Fitting an antibody to the charged helices of FliS

A protein surface crowded with charges is awkward to bind. Its side chains are comfortable in water, and a binder that covers them has to replace what the water provided. This site on the flagellar protein FliS from Sporosarcina poses that problem: it is mostly helical and rich in acids, with basic and hydrophobic residues scattered among them. All structures and binding effects here come from computation, and none has been measured.

The target sequence: MDVKKAAERYQQTNYATLSTIEYVLLLLNECLRYVDIAETAIRTEHKEELYEYISKTQHLLFELMAATNTQLEEGKRLSSFYAYLNQCLVGVRLNKEPEILEMVTQHFVDLIESWEVAKQKGRIEKYTTPWI

The starting antibody Fv: VH: EVQLQESGPSLVKPSQTLSLTCSVTGDSRRRRRWSWIRKFPGNKLEYMGYISVGGITYYHPSLKSRISITRDTSKNQHYLQLSSVTTEDTATYYCANRDFDYWGEGTLVTVSA VL: DIVLTQSPATLSVTPGDSVSLSCRASQSRNLDHHWYQQKSHESPRLLIKYAKFLESGIPSRFSGSGSGTDFTLSINSVETEDFGMYFCQQWNDSLVTFGGGTKLEIK

In silico complex, binder last:
């Protein structure tokens, strides 16, 4: 599943403000941080931190779904991808499989990359079209 | 295992541009962002900036007018350019990954006439 | 901007002593805290991630603690290979800062 393409298609059909893009990036970067802490907790056998940071990541995934415009078909697909990542985290909680966390981490990286490009385009447009 | 190696000239004249290469080998599942750090004489570390997998850069404000970080993903390399160097830019330069758990060996760059 | 102040600047000890190195942040923010060791002519080595998680291959005599603005690296029974520089660091996706370092040296 190519999350980067899904996010790009959503961005093309959903006209988001720069502040909305920055909010999504804030949530995604927190997701990435929490998943990294969870992966560290698996490696160091810290079960309580693992469960805590998986739960924190799942809460942020629900926030990302809530911020996604599902009136758009591409928004439905992106929201379904967030739900898929949540399902992966349920599996990690049950089976403590670090390979699944590594896969989830890579998906968050790909999402952040896509939204960072959108942020740069928004900053360039705002900078080059000053009027009121 | 991820390995990083810095390369470039060890001596640069004042006012010239310092150019360094970071070469990355091995399977890195954590290589989302590649950073440059330098260590001055006197053991002070300074974070210089990063380039993300998507090519987005961040530069420390004190270096913003002089620094450029670029990459070539086909070669797994990232590049540091620091223009208009002075003797105060003499330092050991390191590249590192996002989580700073992998560092290059470092390369000493001396700026002198 | 966050300033990390490490103290003491130099700590002279005899092997076998137990020591604590301090790192104080100028303010508390949503930044992660980490500790590095750097010996002469070597690259920094990550010791402790997220204030308290000991990295693989690091001896159990090292430990980390702290929260908010005050963080501590402890070494229980210093060994001769432990002498060198120690740096604290805080970072997130938009900010990276290092402390000034503590030199651990033989008395």
């Amino acid at each position: 599943m190519d999350v980067k393409k899904a996010a790009e298609r959503y961005q093309q059909t959903n006209y988001a403000t720069l502040s909305t893009i920055e909010y999504v990036l804030l949530l995604l970067n927190e997701c990435l941080r929490y998943v990294d802490i969870a992966e560290t907790a698996i490696r160091t056998e810290h079960k309580e931190e693992l469960y805590e940071y998986i739960s924190k990541t799942q809460h942020l995934l629900f926030e990302l779904m809530a911020a996604t415009n599902t009136q758009l078909e591409e928004g439905k697909r992106l929201s379904s991808f967030y739900a898929y990542l949540n399902q992966c985290l349920v599996g990690v909680r049950l089976n403590k499989e670090p390979e699944i966390l590594e896969m989830v981490t890579q998906h968050f990286v790909d999402l952040i990359e896509s939204w960072e490009v959108a942020k740069q385009k928004g900053r360039i447009e705002k900078y080059t079209t000053p009027w009121i | 295992e991820v390995q990083l190696q810095e390369s470039g000239p060890s001596l640069v004249k004042p006012s010239q541009t310092l150019s360094l290469t970071c070469s990355v080998t091995g399977d890195s599942r954590r290589r989302r962002r590649w950073s440059w750090i330098r260590k001055f004489p006197g053991n002070k570390l300074e974070y210089m900036g990063y380039i993300s997998v998507g090519g987005i850069t961040y530069y420390h404000p004190s270096l913003k007018s002089r620094i450029s970080i670029t990459r070539d993903t086909s070669k797994n390399q990232h590049y540091l350019q620091l223009s208009s160097v002075t003797t105060e830019d003499t330092a050991t330069y390191y590249c590192a990954n996002r989580d700073f758990d992998y560092w290059g060996e470092g390369t000493l760059v001396t700026v002198s006439a | 901007d966050i300033v990390l102040t490490q103290s003491p600047a130099t700590l002279s000890v005899t092997p076998g002593d137990s020591v604590s190195l301090s790192c104080r942040a100028s303010q508390s923010r949503n930044l992660d805290h980490h500790w590095y060791q750097q010996k002469s002519h070597e690259s920094p080595r990550l010791l402790i991630k997220y204030a308290k998680f000991l990295e693989s291959g690091i001896p159990s005599r090292f430990s980390g603690s702290g929260s908010g603005t005050d963080f501590t690296l402890s070494i229980n029974s210093v060994e001769t290979e432990d002498f060198g520089m120690y740096f604290c660091q805080q970072w997130n996706d938009s900010l990276v800062t290092f402390g000034g370092g503590t030199k651990l040296e033989i008395k």

Numbering runs sequentially along each chain. Antibody residues carry a VH or VL label, and unlabelled residues belong to FliS. Each variant is built on the best design so far, called the reference, and compared with it.

VH S52F with VH G54K is a predicted gain for binding. In CDR-H2, the serine's hydrogen bond to E116 gives way to a phenylalanine resting on V109, I112 and E113. The lysine lies against E113, which the glycine only grazed, and both its backbone and that of VH G55 hydrogen-bond to that residue. The pose shifts, and VH R29 loses its salt bridge to E102. Covering a hydrophobic patch plausibly pays for the lost polar contacts, though the changes share the credit. Both enter the reference.

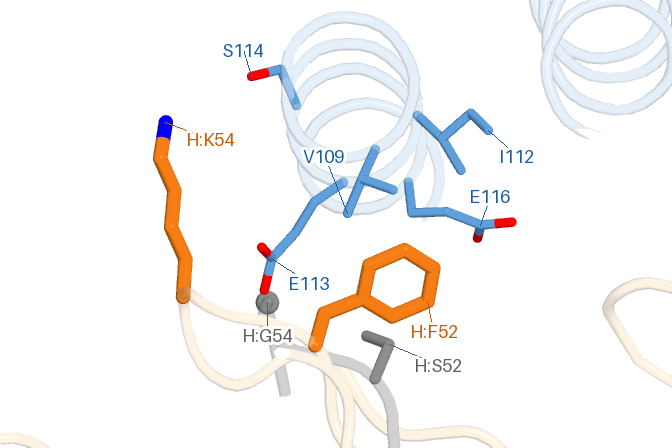
VH S52F and VH G54K beside V109, I112, E113 and E116, with old side chains in gray, new ones in orange and target residues in blue. The close-ups each come from a single predicted structure, whose polar contacts are dashed; the text goes by what most predictions agree on, which may be fewer bonds.

Set against that reference, VH D99L, VL L54V and VL S94K are predicted to outperform it by a wide margin. The CDR-H3 aspartate sat uncomfortably near another acid, D36. Leucine rests against D36 without that repulsion, and neighbouring VH R98 now forms a salt bridge to it, while VL K49 and VL Y50 give up their polar bonds there. VL K94 reaches E116 for a salt bridge the serine could not make, despite the nearby K119. VL position 54 skims T44 either way. Better charge matching is the likely explanation, and all three changes carry forward.

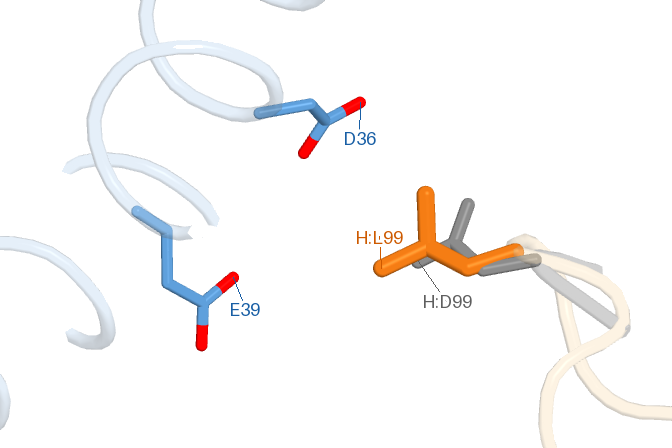
VH D99L next to D36 and E39.

In the presence of VH R29L, VH R98N and VL Y50T, predicted binding appears greatly diminished. The asparagine hydrogen-bonds to D36, but lacks the arginine's charge and its reach across L32 and V109. The threonine abandons the tyrosine's place on D36, I37 and T40 and meets the target's Y53 instead. VH L29 loses a faint touch on Q106. The pose shifts and CDR-H2 loosens from E113, suggesting that the shorter side chains cannot hold the original arrangement.

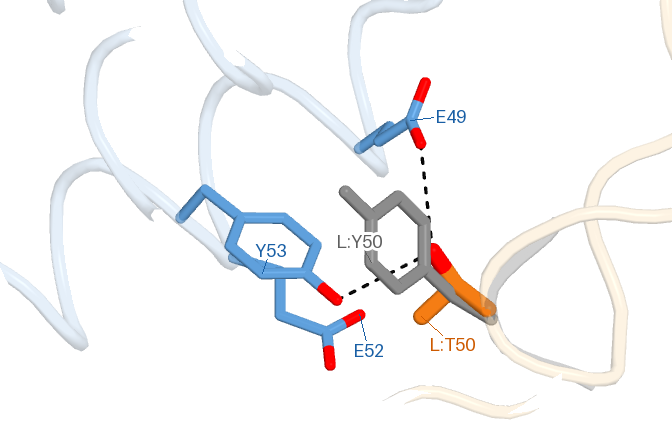
VL Y50T near the target's E49, E52 and Y53, with the old binder laid onto the new pose.

With VH K54N, VL Y50W and VL K94A, computed binding comes out far weaker than for the reference. No reliable pose emerges, so only the old contacts offer clues. Alanine cannot keep the salt bridge to E116, asparagine replaces a lysine lying along E113, and tryptophan may be too bulky for the tyrosine's seat on D36, I37 and T40.

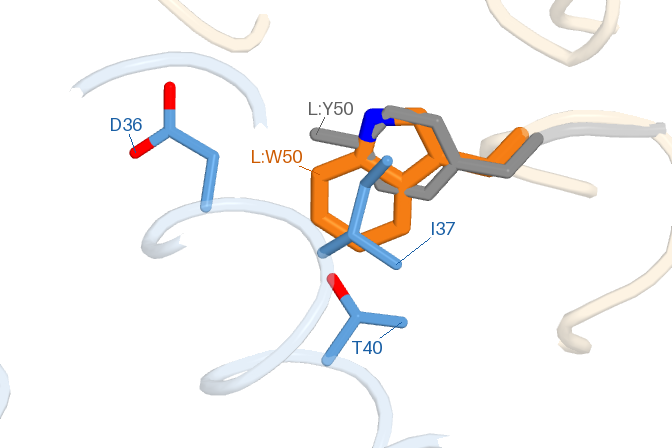
VL Y50W laid onto the earlier design's pose, beside D36, I37 and T40.

VH V53Y with VL D93Q is predicted to be binding-neutral. The tyrosine only brushes E113, as valine did, and glutamine leans on N29 just as aspartate did. VH I56 loses a backbone hydrogen bond to E113. Neither new side chain finds anything extra to do, and the reference stays.

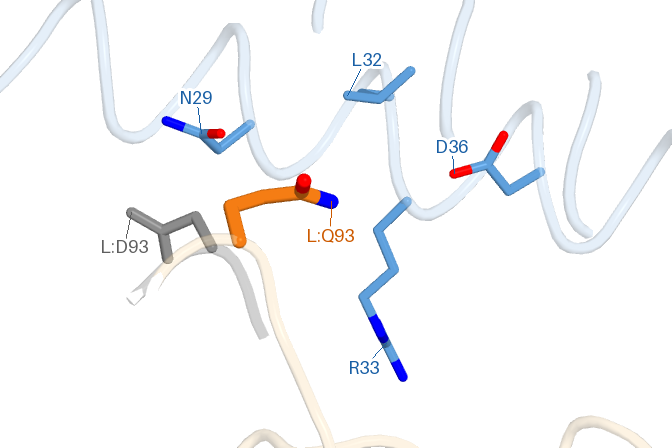
VL D93Q near N29, L32, R33 and D36.

The pairing of VH F52R and VL D93S is predicted to fall far short of the reference. The model cannot settle on a pose. Arginine might seem a natural choice near E113, but it puts a charge where phenylalanine covered V109 and I112. The serine replaces an aspartate that rested on N29.

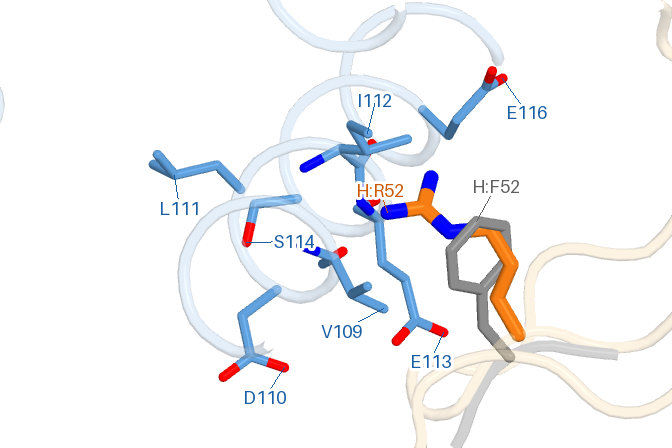
VH F52R laid onto the earlier design's pose, beside V109, I112, E113 and E116.

When VH F52S accompanies the same VL D93S, modelled binding appears diminished. VL S93 keeps the contact with N29. VH S52 hydrogen-bonds to E113 but leaves V109 and I112, and VH G55 and VH I56 lose their backbone bonds to E113. This variant differs from the previous one only at VH position 52, so arginine is evidently harder to accommodate there than serine.

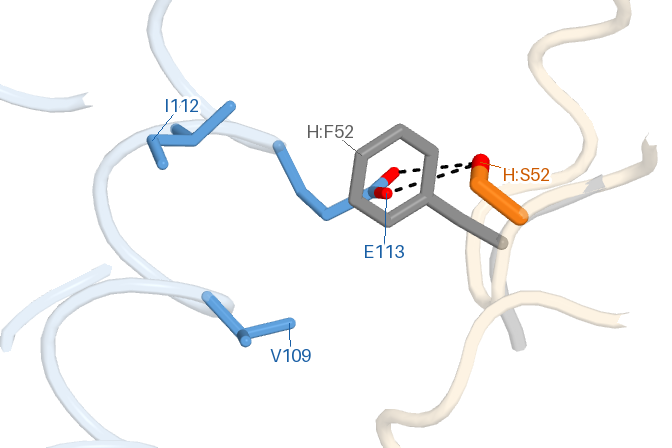
VH F52S beside V109, I112 and E113.

With VH R30S, VH R31K and VH V53G, predicted binding is weaker than for the reference. Both CDR-H1 arginines were only in glancing contact with Q106. The serine now makes no lasting contact, while the lysine gains a salt bridge to D110. Glycine stays marginal to E113, but VH K54, VH G55 and VH I56 all lose contacts with that residue. A more flexible CDR-H2 could be responsible, and the new salt bridge does not rescue the set.

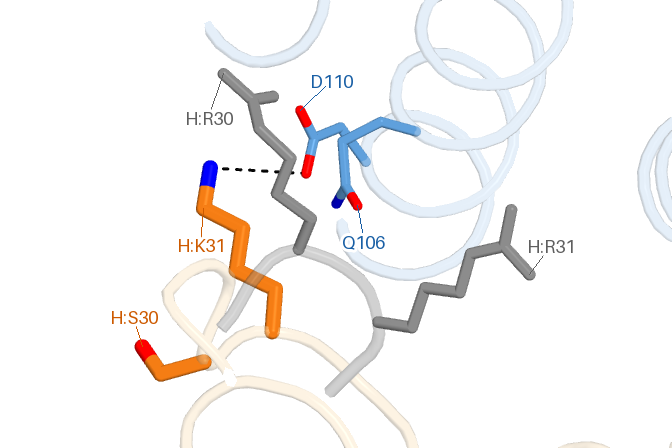
VH R31K and VH R30S near Q106 and D110, with the old binder laid onto the new pose.

VH R29F with VH K54S leaves predicted binding about where it was. The phenylalanine finds no steady partner in place of the arginine's light touch on Q106. Serine keeps the lysine's packing and backbone bond at E113 and adds a hydrogen bond of its own, so a positive charge seems unnecessary here. Elsewhere, CDR-H2 loses backbone bonds to E113 and its contact with I112, while VL N92 picks up E30 and R33. These may offset each other, and the reference is unchanged.

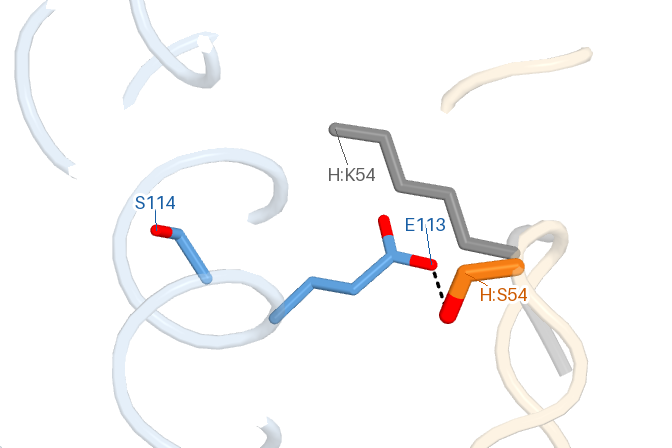
VH K54S next to E113 and S114.

Compared with the reference, VH L99F, VL D32E and VL V54K are predicted to underperform badly. The phenylalanine contacts L32 as well as D36. The glutamate keeps the aspartate's salt bridge to R33 but no longer packs against it, and the lysine hardly meets T44, like the valine before it. Further off, VH F52 leaves V109 and CDR-H2 loses backbone bonds to E113. Extra bulk may disturb the fit, although the contacts do not fully explain so large a drop.

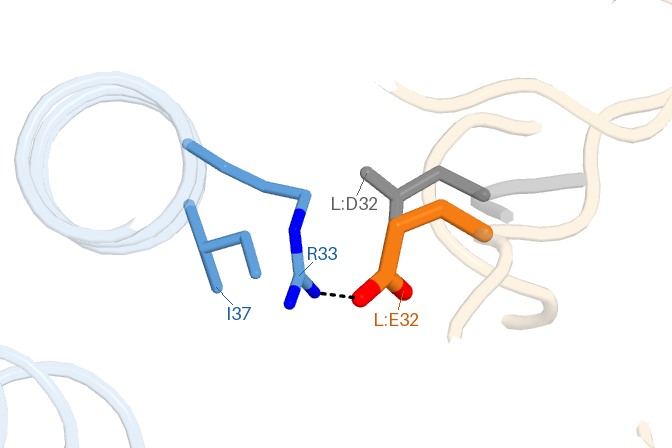
VL D32E beside R33 and I37.

In the presence of VH R31Q, VH R98L and VL D32W, computed binding appears sharply reduced. There is no trustworthy pose to inspect. VH R31 was peripheral, but the other changes remove the charges that paired VH R98 with D36 and VL D32 with R33. Hydrophobic replacements would probably leave those target residues covered and unpaired.

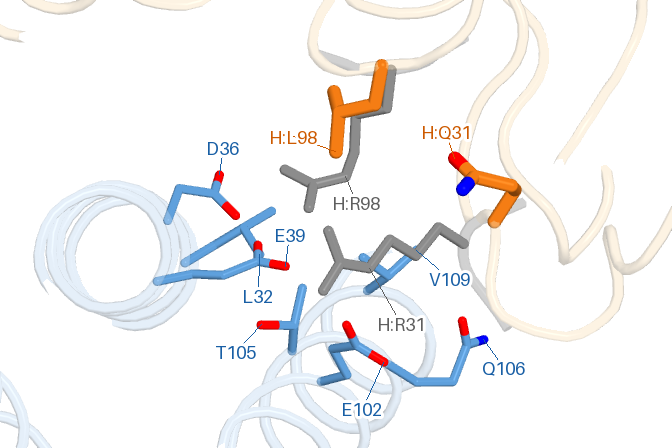
VH R98L and VH R31Q laid onto the earlier design's pose, near L32, D36, E102, Q106 and V109.

With VH R30H, VH F52K and VH R98W, predicted binding comes out much weaker than for the reference. The pose is again uncertain. VH R30 had little contact to lose, but lysine brings a charge to the V109 and I112 patch, and tryptophan cannot form a salt bridge with D36. The set keeps an aromatic ring and a positive charge, apparently each in an unsuitable place.

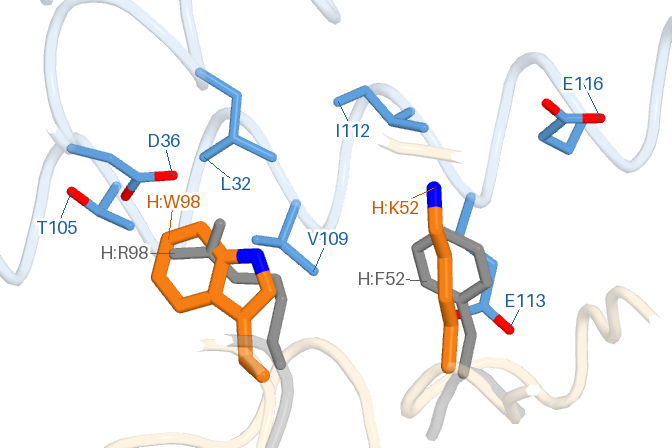
VH R98W and VH F52K laid onto the earlier design's pose, near L32, D36, V109, I112 and E113.

VH F52V with VL V54D is a predicted loss for binding. Valine is hydrophobic, yet it reaches only E113 and misses V109 and I112. The backbone bonds from VH K54, VH G55 and VH I56 to E113 also go. The aspartate remains at the fringe of T44, so the likelier lesson is that VH position 52 needs size as well as hydrophobicity.

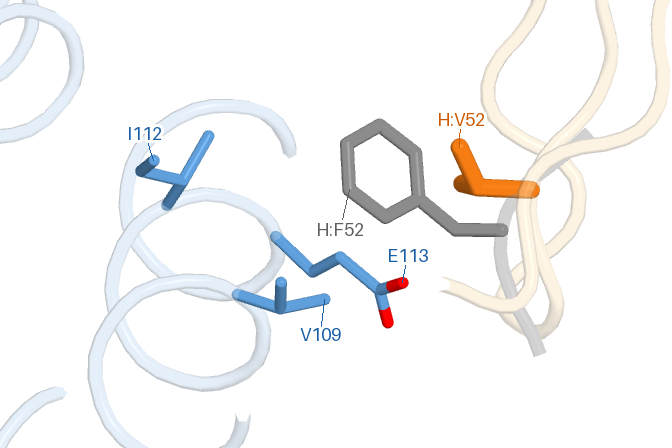
VH F52V beside V109, I112 and E113.

Together, VL E55A and VL N92R are predicted to outperform the reference. The alanine surrenders a salt bridge to R43. In CDR-L3, arginine replaces an asparagine with no steady contact, pairs with E30 and lies against R33 despite their shared charge. VL K49 is no longer close to the like-charged R43, though VH R30 now is. The new hold on E30 and R33 may outweigh what is lost, but neither change is tested alone. Both join the reference.

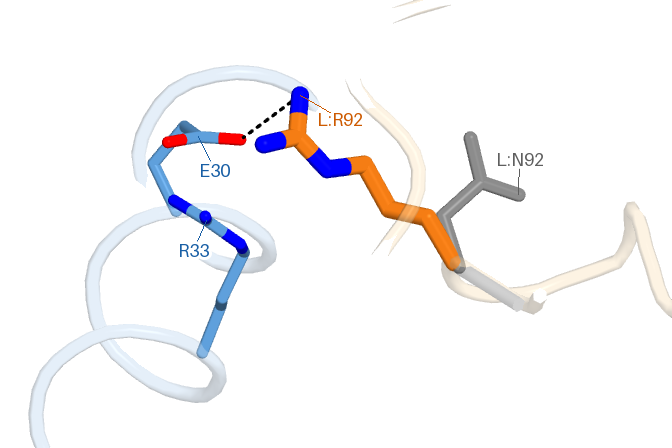
VL N92R beside E30 and R33.

With VH R30Y and VH R98K present, modelled binding appears heavily diminished. In this reference VH R30 has a salt bridge to E102, which the tyrosine trades for packing on E102 and M103. Lysine preserves the charge of VH R98 but holds none of its contacts with L32, D36 and V109, and VH R32 slips off V109 and D110. That suggests arginine's length and broad, flat tip matter along with its charge.

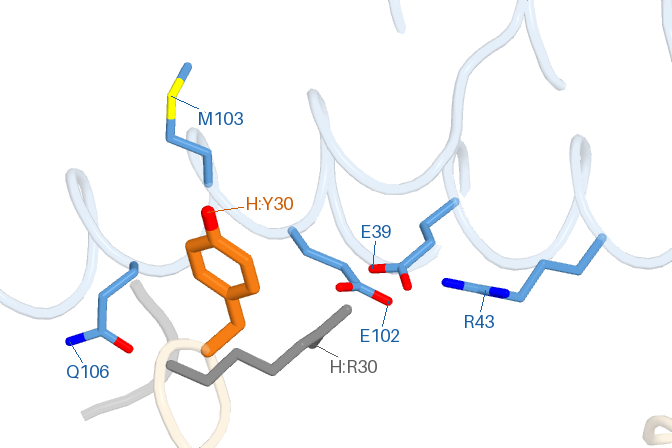
VH R30Y near E39, R43, E102, M103 and Q106.

With VL F53V and VL D93G, computed binding falls far below the reference. No dependable pose is found. The CDR-L2 phenylalanine spanned T40, T44, H46 and E49, a surface that valine is probably too small to cover. The aspartate scarcely reached N29, although glycine could also loosen its loop.

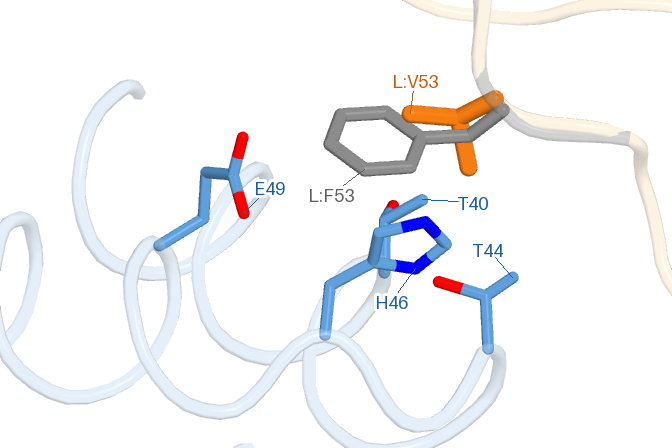
VL F53V laid onto the earlier design's pose, beside T40, T44, H46 and E49.

VL K49S with VL R92V is a loss for predicted binding. The framework lysine lay against T40 and hydrogen-bonded to it, whereas serine only just reaches it. Valine keeps neither the salt bridge to E30 nor the contact with R33. Both positions seem to rely on long polar side chains, and the reference stays.

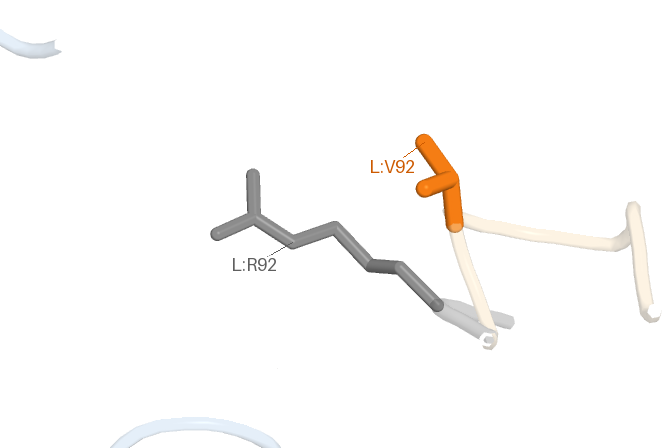
VL R92V with the old binder laid onto the new pose, and no target residue close enough to be drawn.

The best design overall is therefore the reference established by VL E55A and VL N92R, which also carries VH S52F, VH G54K, VH D99L, VL L54V and VL S94K. It is predicted to bind far better than the starting antibody, and its interface is modelled with confidence.

Its sequence: VH: EVQLQESGPSLVKPSQTLSLTCSVTGDSRRRRRWSWIRKFPGNKLEYMGYIFVKGITYYHPSLKSRISITRDTSKNQHYLQLSSVTTEDTATYYCANRLFDYWGEGTLVTVSA VL: DIVLTQSPATLSVTPGDSVSLSCRASQSRNLDHHWYQQKSHESPRLLIKYAKFVASGIPSRFSGSGSGTDFTLSINSVETEDFGMYFCQQWRDKLVTFGGGTKLEIK

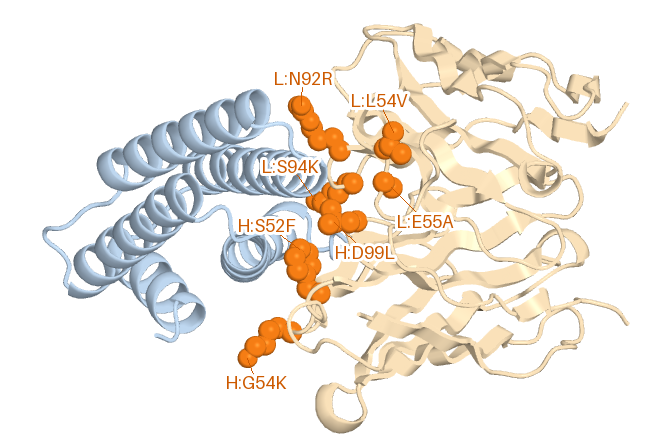
The whole final complex, with FliS in pale blue, the antibody in pale orange and side chains that differ from the start as orange spheres.

For this target, the predictions favor aromatic rings on the patches that offer packing: phenylalanine at VH 52 over V109 and I112, tyrosine at VL 50 over I37 and T40, and phenylalanine at VL 53 against T44 and H46. At D36 they favor arginine at VH 98, with an uncharged leucine beside it at VH 99. Around these sit matched charges, with VL D32 on R33, VL R92 on E30, VL K94 on E116 and the CDR-H1 arginines on E102 and D110. VL K49 holds T40, and the CDR-H2 backbone holds E113, where VH 54 appears to accept either lysine or serine.

The predictions argue against an acid facing D36, a small or charged residue at VH 52, shrinking the VL aromatics, and replacing VH R98, even with lysine. Because every variant combines changes, these preferences are inferences, best supported at VH 52 and VH 98, where each variant that replaces the phenylalanine or the arginine is predicted to bind less well.